Tuning a minibinder against a Purpureocillium protein

The starting design is a 64-residue minibinder that lays two helices against a mostly helical face of its target, a hydrophobic surface binding protein A domain-containing protein from Purpureocillium.

Target sequence: MRITLGVFLLAGKVAVADLHTVLALKHIMESTVAYHKSLSEYDGSYAGGISLWRKSASLLKTLKAEASHANASLHERLTPEEDEQLEQEGLDVALSLAREVQAAVDTAISKKPLMEGVPLLGRQIALQYFNNMHKTASHLGSLFGPKVSQKRSEQGQKLIQQVDDEFKRGLQAFRNELPT

Starting binder: SSEEAEELAEEAEDLAEFREAIEEREKHAGEDDRDLIEFAKRFLAEAERDLEESVRAYLAEVSQ

In silico complex, binder last:
Amino acid sequence: MRITLGVFLLAGKVAVADLHTVLALKHIMESTVAYHKSLSEYDGSYAGGISLWRKSASLLKTLKAEASHANASLHERLTPEEDEQLEQEGLDVALSLAREVQAAVDTAISKKPLMEGVPLLGRQIALQYFNNMHKTASHLGSLFGPKVSQKRSEQGQKLIQQVDDEFKRGLQAFRNELPT
Amino acid sequence: SSEEAEELAEEAEDLAEFREAIEEREKHAGEDDRDLIEFAKRFLAEAERDLEESVRAYLAEVSQ
Repeated sequence: MRITLGVFLLAGKVAVADLHTVLALKHIMESTVAYHKSLSEYDGSYAGGISLWRKSASLLKTLKAEASHANASLHERLTPEEDEQLEQEGLDVALSLAREVQAAVDTAISKKPLMEGVPLLGRQIALQYFNNMHKTASHLGSLFGPKVSQKRSEQGQKLIQQVDDEFKRGLQAFRNELPT
Repeated sequence: SSEEAEELAEEAEDLAEFREAIEEREKHAGEDDRDLIEFAKRFLAEAERDLEESVRAYLAEVSQ
């Protein structure tokens, strides 16, 4: 599933941000914000937990569709200034996404007692959510890694790694069954 | 990549633990637990199918 980001960067591939990539990021950001809102409103109910899991699966499906669309897009010929503007816009959205992901993971961990109170399903729903979001982060990295310019490669890699680390943090919190 | 393989293995472990939790609950299931266990088994089957698809895609990718 995941494409190794480091291999793309080491191959010297010139990353050029394009409109489809920026639009895909914005769609993922909007979906993440909507999901985070639903998570914040989660009340510990059985039906609510199932709804959250299905939304996380839907988000992953949305990301896969956006990644496929972006890969099929034609690179537009851009002036250096236009190319720079699109890349900066994409990185700004990615930064906002990383912050939203961090907040969503914090919210999920704060809801751990409610999730674990759902008989049988609570813990596993949380684990499947974070597995889906971890896969989402992997696909986001594969979408962005090849398109980040060499001069911004370190910034792009840090953002991708930050998102990945947040979902690993969520997985660890629910796998280890630590007290709240 | 090896990171992908690790992620898939960790998901498989999560689902194996869930399967065990379902089986343990089923040992002591009363009539009130039947709907919960049935739903949990369906949820597990869906999650296992998705994982199998992910593993198949990964193996196809690394075999090229």

The binder's first helix makes largely polar contacts, pairing acidic side chains with the target's Arg123, Lys135, Lys168 and Arg175. Its second helix rests Leu36, Phe39 and Phe43 on a greasier target patch that includes Trp53, Leu121 and Ile125. Every structure and binding effect here is computed rather than measured. Each round tests a mutation on the best design so far, called the baseline.

Round 1. Problem: The binder's Asp14, on the first helix, hydrogen bonds to target Asn131 and forms a salt bridge with Arg175. What does phenylalanine in place of Asp14 do to affinity?

Solution: It sharply reduces predicted affinity, and the baseline stays. The variant cannot be placed reliably on the target, plausibly because a hydrocarbon ring can supply neither polar interaction.

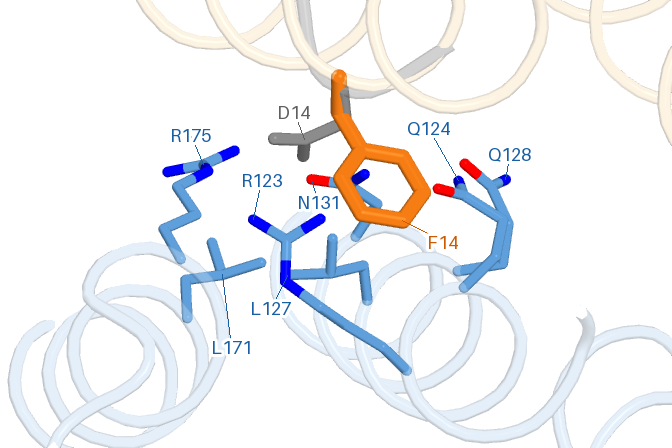
Phenylalanine (orange) in place of Asp14 (gray), overlaid on the baseline's pose, with target residues including Asn131 and Arg175 in blue. Here and below, any dashes link polar atoms that lie close in one sampled model; some don't hold up in repeat predictions, and the text doesn't count them.

Round 2. Problem: On the same helix, Glu11 lies against target Asn131 and pairs with Lys135. Does phenylalanine in place of Glu11 tend to improve or spoil binding?

Solution: It tends to spoil predicted binding and is dropped. No dependable bound arrangement emerges, which suggests that this ring does not repay the loss of the salt bridge.

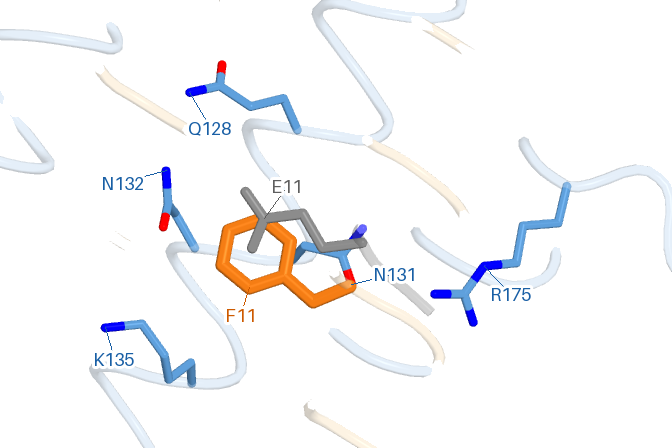
Phenylalanine in place of Glu11, near target Asn131 and Lys135.

Round 3. Problem: Glu11 therefore still meets target Asn131 and Lys135. True or false: with tryptophan in place of Glu11, the binder no longer binds as well as the baseline.

Solution: False; it is predicted to bind far better and becomes the baseline. Trp11 lies against target Asn131, Asn132 and Lys135 and hydrogen bonds to Gln128. Elsewhere, binder Glu4 and Glu7 gain salt bridges to Lys135 and Lys168, and binder Asp50 a hydrogen bond to Asn132, though Phe18 and Phe43 lose some packing. Tryptophan offers a broader ring than phenylalanine and an NH donor, which may explain the difference.

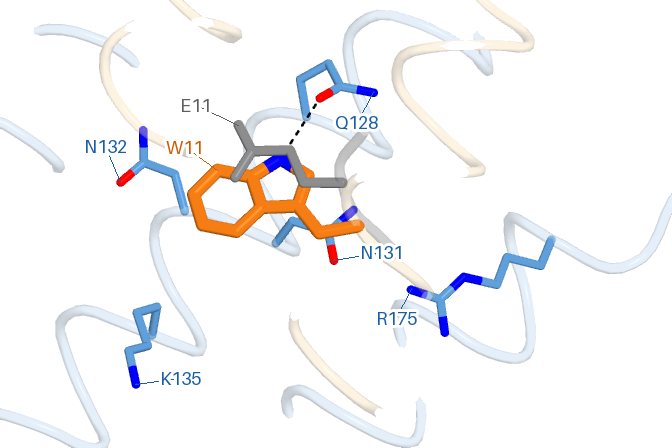
Tryptophan in place of Glu11, with target Gln128, Asn131, Asn132 and Lys135.

Round 4. Problem: Phe43, on the binder's second helix, now touches target Ile125, Gln128 and Tyr129. Would glycine in place of Phe43 be a step backward?

Solution: No, the prediction is more like standing still, so the baseline stays. Glycine makes no lasting target contact, and binder Glu7 sits close to the like-charged target Asp164. Apparently the ring brings little net benefit despite its contacts.

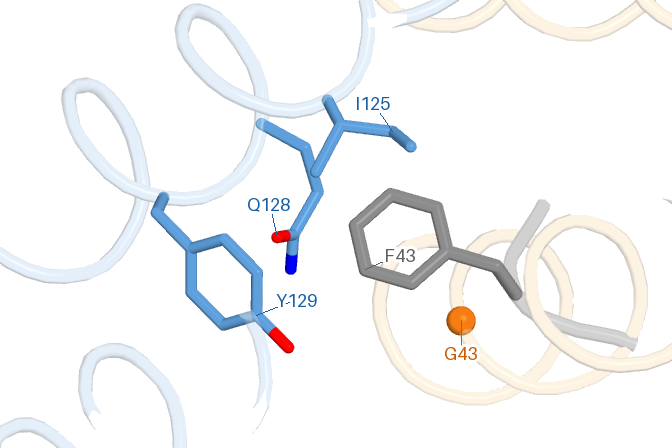
Glycine in place of Phe43, opposite target Ile125, Gln128 and Tyr129.

Round 5. Problem: The first helix's Glu17 forms a salt bridge with target Arg123 and leans on Gln124. Would you expect leucine in place of Glu17 to loosen the binder's hold?

Solution: Yes, the modelled hold probably loosens, and leucine is set aside. It finds no consistent partner, and binder Ser54 loses contact with target Lys135. Removing a negative charge beside an arginine may be the cost.

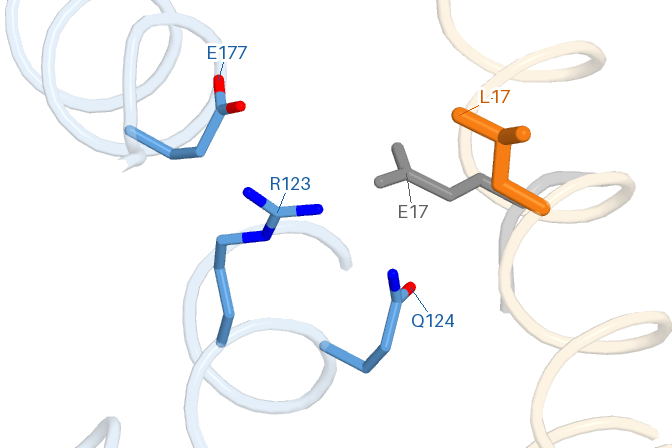
Leucine in place of Glu17, near target Arg123 and Gln124.

Round 6. Problem: Near the binder's N-terminus, Glu4 pairs with target Lys135. What does tyrosine in place of Glu4 do to affinity?

Solution: It greatly reduces computed affinity, so Glu4 stays. Tyrosine touches Lys135 and hydrogen bonds to it, but binder Trp11 and Asp50 lose their hydrogen bonds and Ser54 its packing. The charge pair may steady this whole neighborhood in a way a neutral ring cannot.

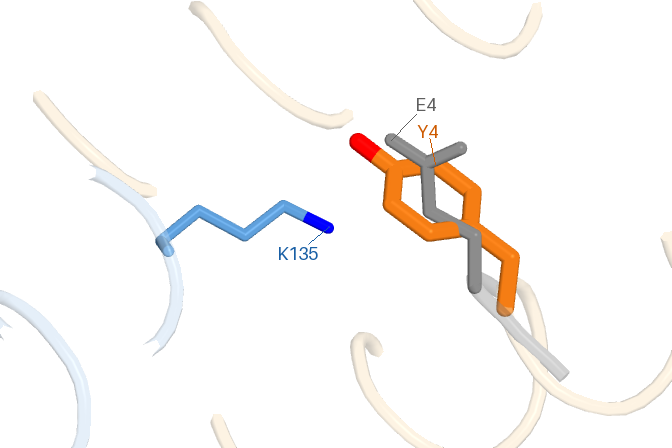
Tyrosine in place of Glu4, beside target Lys135.

Round 7. Problem: The binder's Asp14 still engages target Asn131 and Arg175. Does leucine in place of Asp14 tend to improve or spoil binding?

Solution: It spoils predicted binding badly and is discarded. The model finds no convincing placement for the variant. Leucine branches much as aspartate does, so the missing carboxylate is a likelier cause than shape.

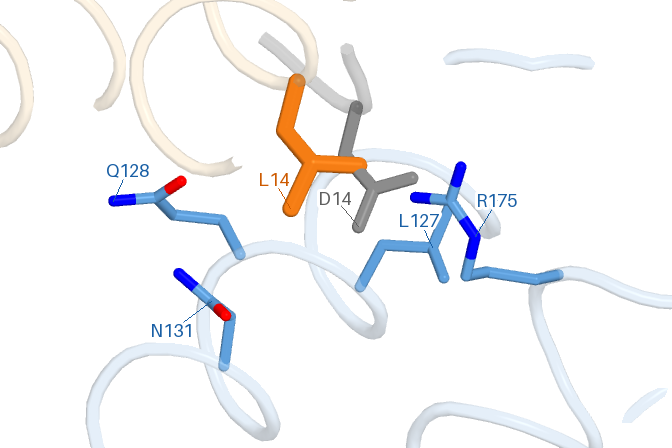
Leucine in place of Asp14, with target Leu127, Gln128, Asn131 and Arg175.

Round 8. Problem: Glu3, at the start of the first helix, makes a salt bridge with target Lys168. True or false: with tyrosine in place of Glu3, the binder falls short of the baseline.

Solution: False; it is predicted to bind about as well, and the baseline is retained. Tyrosine rests against Lys168 and hydrogen bonds to it. The trade may be even because binder Glu7 also offers that lysine a negative charge.

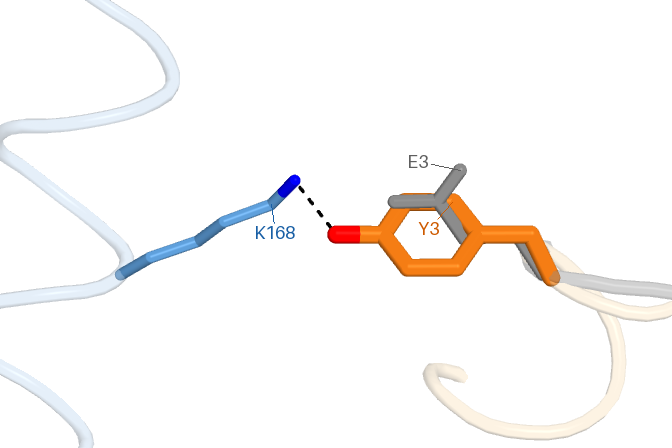
Tyrosine in place of Glu3, beside target Lys168.

Round 9. Problem: The binder's Phe43 remains against target Ile125, Gln128 and Tyr129. Would leucine in place of Phe43 be a step backward?

Solution: No, it is a predicted step forward and joins Trp11 in the baseline. Leucine touches the same residues, while binder Glu17 gains packing against target Arg123, and binder Leu36 against Trp53. Perhaps leucine lets the helices settle more comfortably than the ring does while preserving contacts that glycine gives up.

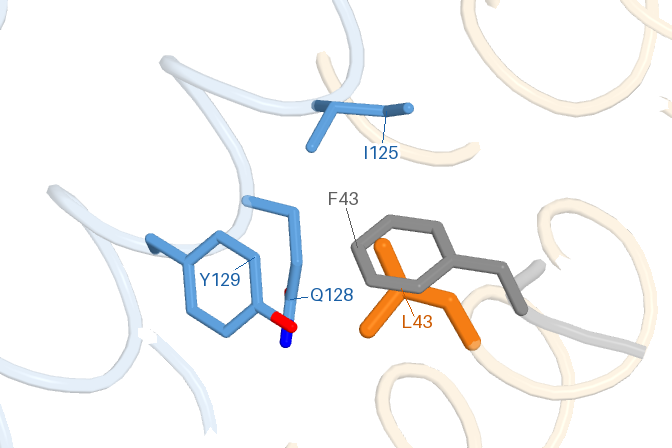
Leucine in place of Phe43, opposite target Ile125, Gln128 and Tyr129.

Round 10. Problem: In this baseline, binder Trp11 covers target Asn131, Asn132 and Lys135. Would you expect serine in place of Trp11 to loosen the hold?

Solution: Yes, the modelled hold loosens greatly, so tryptophan stays. Serine only grazes target Asn131 and Arg175. Binder Glu4 loses its salt bridge, and Asp14 loses both its packing against target Leu127 and its hydrogen bond to Asn131. The large ring seems to support its neighbors' contacts as well as its own.

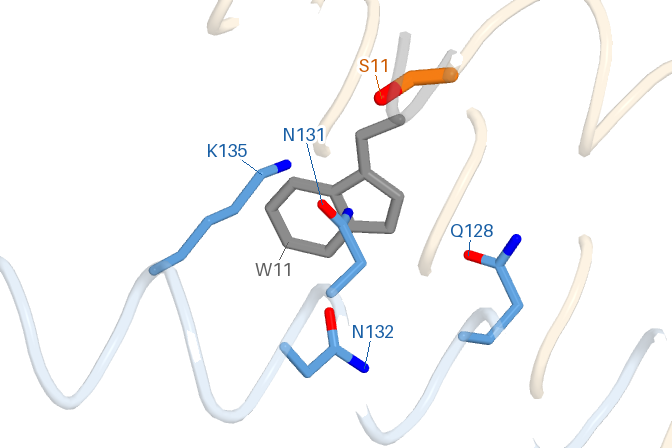
Serine in place of Trp11, with target Asn131, Asn132 and Lys135.

Round 11. Problem: The binder's Glu17 lies along target Arg123 and pairs with its charge. What does aspartate in place of Glu17 do to affinity?

Solution: It leaves predicted affinity about the same, and glutamate is kept. The shorter acid loses the salt bridge and merely brushes target Gln124. That bridge therefore looks dispensable, although a negative charge nearby may still help.

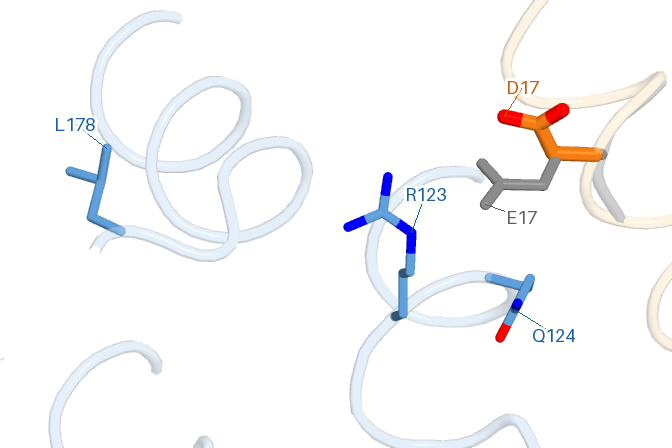
Aspartate in place of Glu17, near target Arg123 and Gln124.

Round 12. Problem: Leu36, early in the binder's second helix, contacts target Trp53 and Pro119. Does isoleucine in place of Leu36 tend to improve or spoil binding?

Solution: It seems to do neither in the prediction, so leucine remains. Isoleucine keeps Pro119 and trades Trp53 for target Tyr46, which also gains a hydrogen bond with binder Asp33. This greasy patch appears to accept either shape.

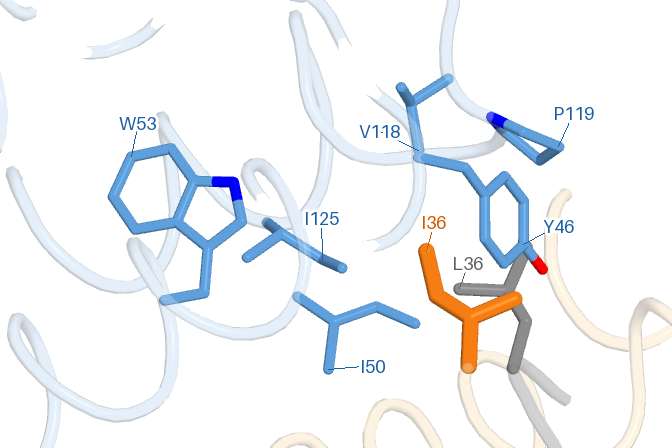
Isoleucine in place of Leu36, among target Tyr46, Trp53 and Pro119.

Round 13. Problem: Arg25, late in the binder's first helix, rests on Pro119 in a target loop. True or false: with tryptophan in place of Arg25, the binder no longer binds as well.

Solution: True, it is predicted to bind far less well, and arginine stays. With no trustworthy complex to inspect, contacts cannot explain the drop. A rigid ring may fit beside the loop less easily than a flexible, charged chain.

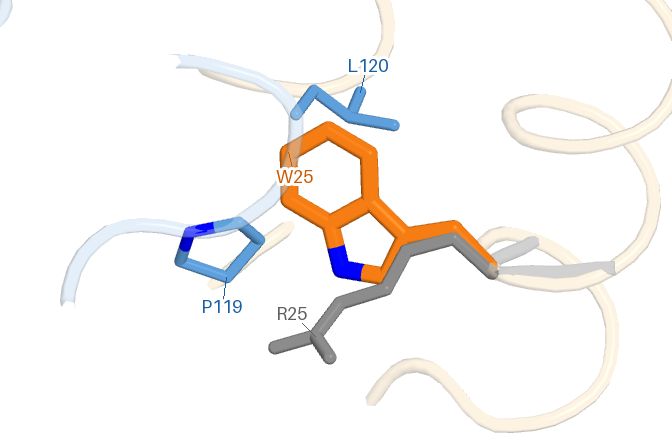
Tryptophan in place of Arg25, overlaid on the baseline's pose beside target Pro119 and Leu120.

Round 14. Problem: Ala47, on the binder's second helix, sits against target Gln128. Would serine in place of Ala47 be a step backward?

Solution: No, computed binding takes a step forward, and Ser47 enters the baseline. Serine makes only faint contact with Gln128, so the contacts leave the gain unexplained. A small polar group may simply suit these polar surroundings.

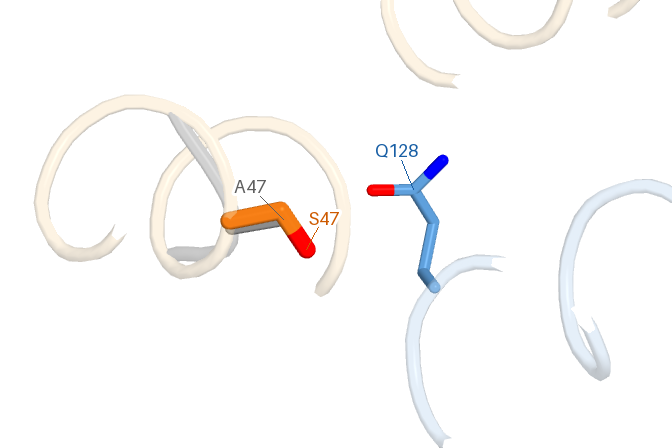
Serine in place of Ala47, beside target Gln128.

Round 15. Problem: The binder's new Ser47 just skims target Gln128. Would you expect threonine in place of Ser47 to loosen the hold?

Solution: No, the predicted hold is essentially unchanged, and serine stays. Threonine makes fuller contact with Gln128 to no clear advantage, suggesting that the hydroxyl both residues share matters more than packing.

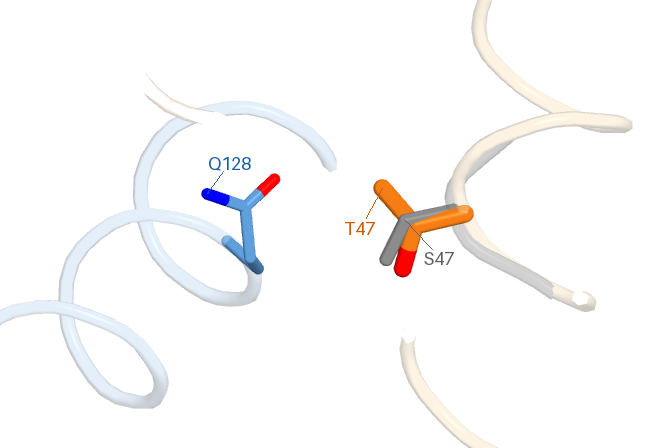
Threonine in place of Ser47, beside target Gln128.

Round 16. Problem: The binder's Glu17 still lies against target Arg123 in a salt bridge. What does phenylalanine in place of Glu17 do to affinity?

Solution: It reduces predicted affinity steeply and is dropped. The ring settles on target Gln124 instead. Binder Glu7, Leu15 and Arg25 gain contacts, while Leu36 and Ser54 lose theirs with target Pro119 and Lys135. Together with leucine and aspartate, this suggests that the site prefers an acid to a hydrophobic group.

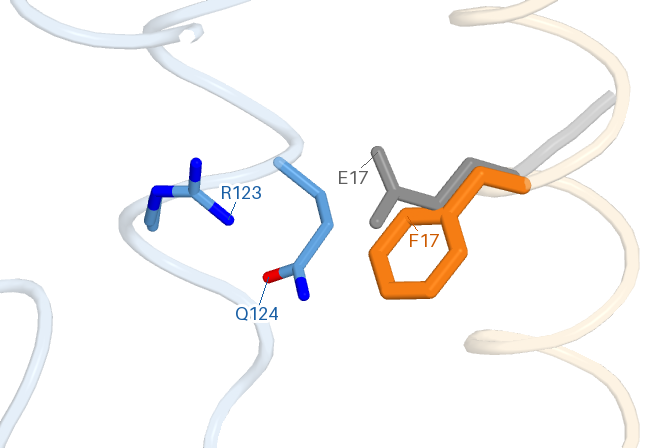
Phenylalanine in place of Glu17, near target Arg123 and Gln124.

Round 17. Problem: Ile22, on the binder's first helix, scarcely reaches target Leu120. Does valine in place of Ile22 tend to improve or spoil binding?

Solution: Neither, by the prediction, and the baseline stands. Valine's contact with Leu120 is just as marginal, so trimming a carbon probably removes little that the interface uses.

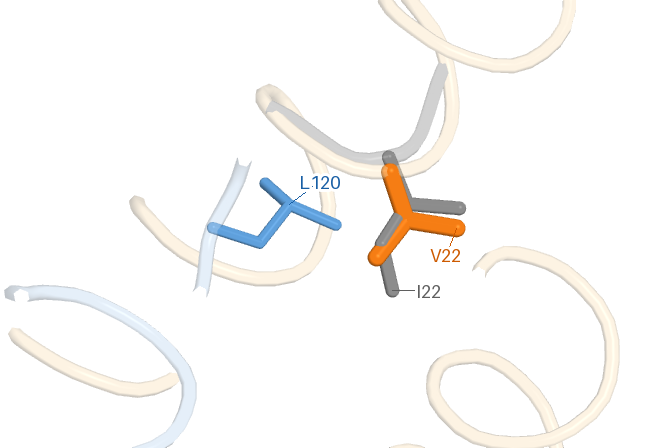
Valine in place of Ile22, near target Leu120.

Round 18. Problem: The binder's Asp14 touches target Leu127, makes a backbone hydrogen bond with Gln128, hydrogen bonds to Asn131 and pairs with Arg175. True or false: with asparagine in place of Asp14, the binder falls short of the baseline.

Solution: True, predicted binding is far weaker, and aspartate stays. Only the backbone hydrogen bond survives at this position. Binder Arg25 gains contact with target Leu120, while binder Leu36 leaves Pro119. Asparagine is nearly the same size but neutral, which points to charge as the key property.

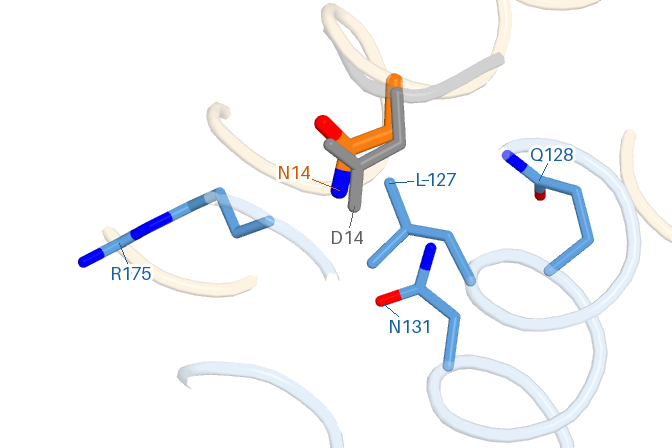
Asparagine in place of Asp14, with target Leu127, Gln128, Asn131 and Arg175.

The best design overall carries tryptophan in place of Glu11, leucine in place of Phe43 and serine in place of Ala47. It is predicted to bind far better than the start, with a confidently modelled interface.

Final binder: SSEEAEELAEWAEDLAEFREAIEEREKHAGEDDRDLIEFAKRLLAESERDLEESVRAYLAEVSQ

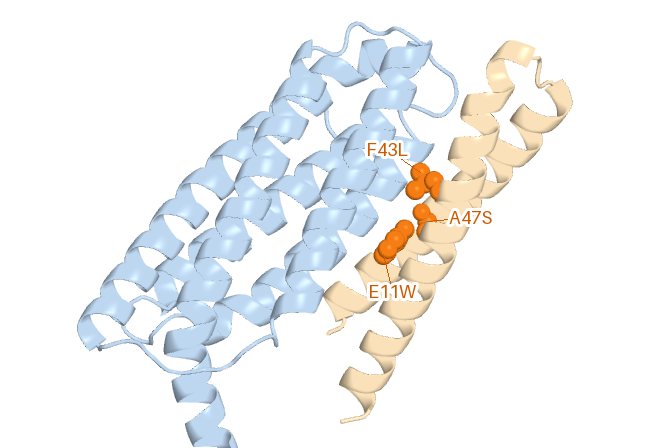
The final complex, with the target pale blue, the binder pale orange, and binder Trp11, Leu43 and Ser47 as orange spheres.

What does this target want? On the binder's first helix, the predictions favor tryptophan at position 11, spread over target Asn131, Asn132 and Lys135, next to aspartate at 14, which engages Asn131 and Arg175. They also favor keeping glutamate at 4 for target Lys135, either acid at 17 near Arg123, and arginine at 25 beside the Pro119 loop. On the second helix, they prefer leucine at 43, against target Ile125, Gln128 and Tyr129, and a small hydroxyl side chain at 47. Binder positions 3, 22 and 36 tolerate the alternatives tried.

The predictions argue against neutralizing binder Asp14, putting phenylalanine or serine at 11, or placing aromatic rings at 4, 17 or 25. They favor a binder that keeps its acids facing the target's basic residues, with a tryptophan among them and moderately sized hydrophobic packing alongside.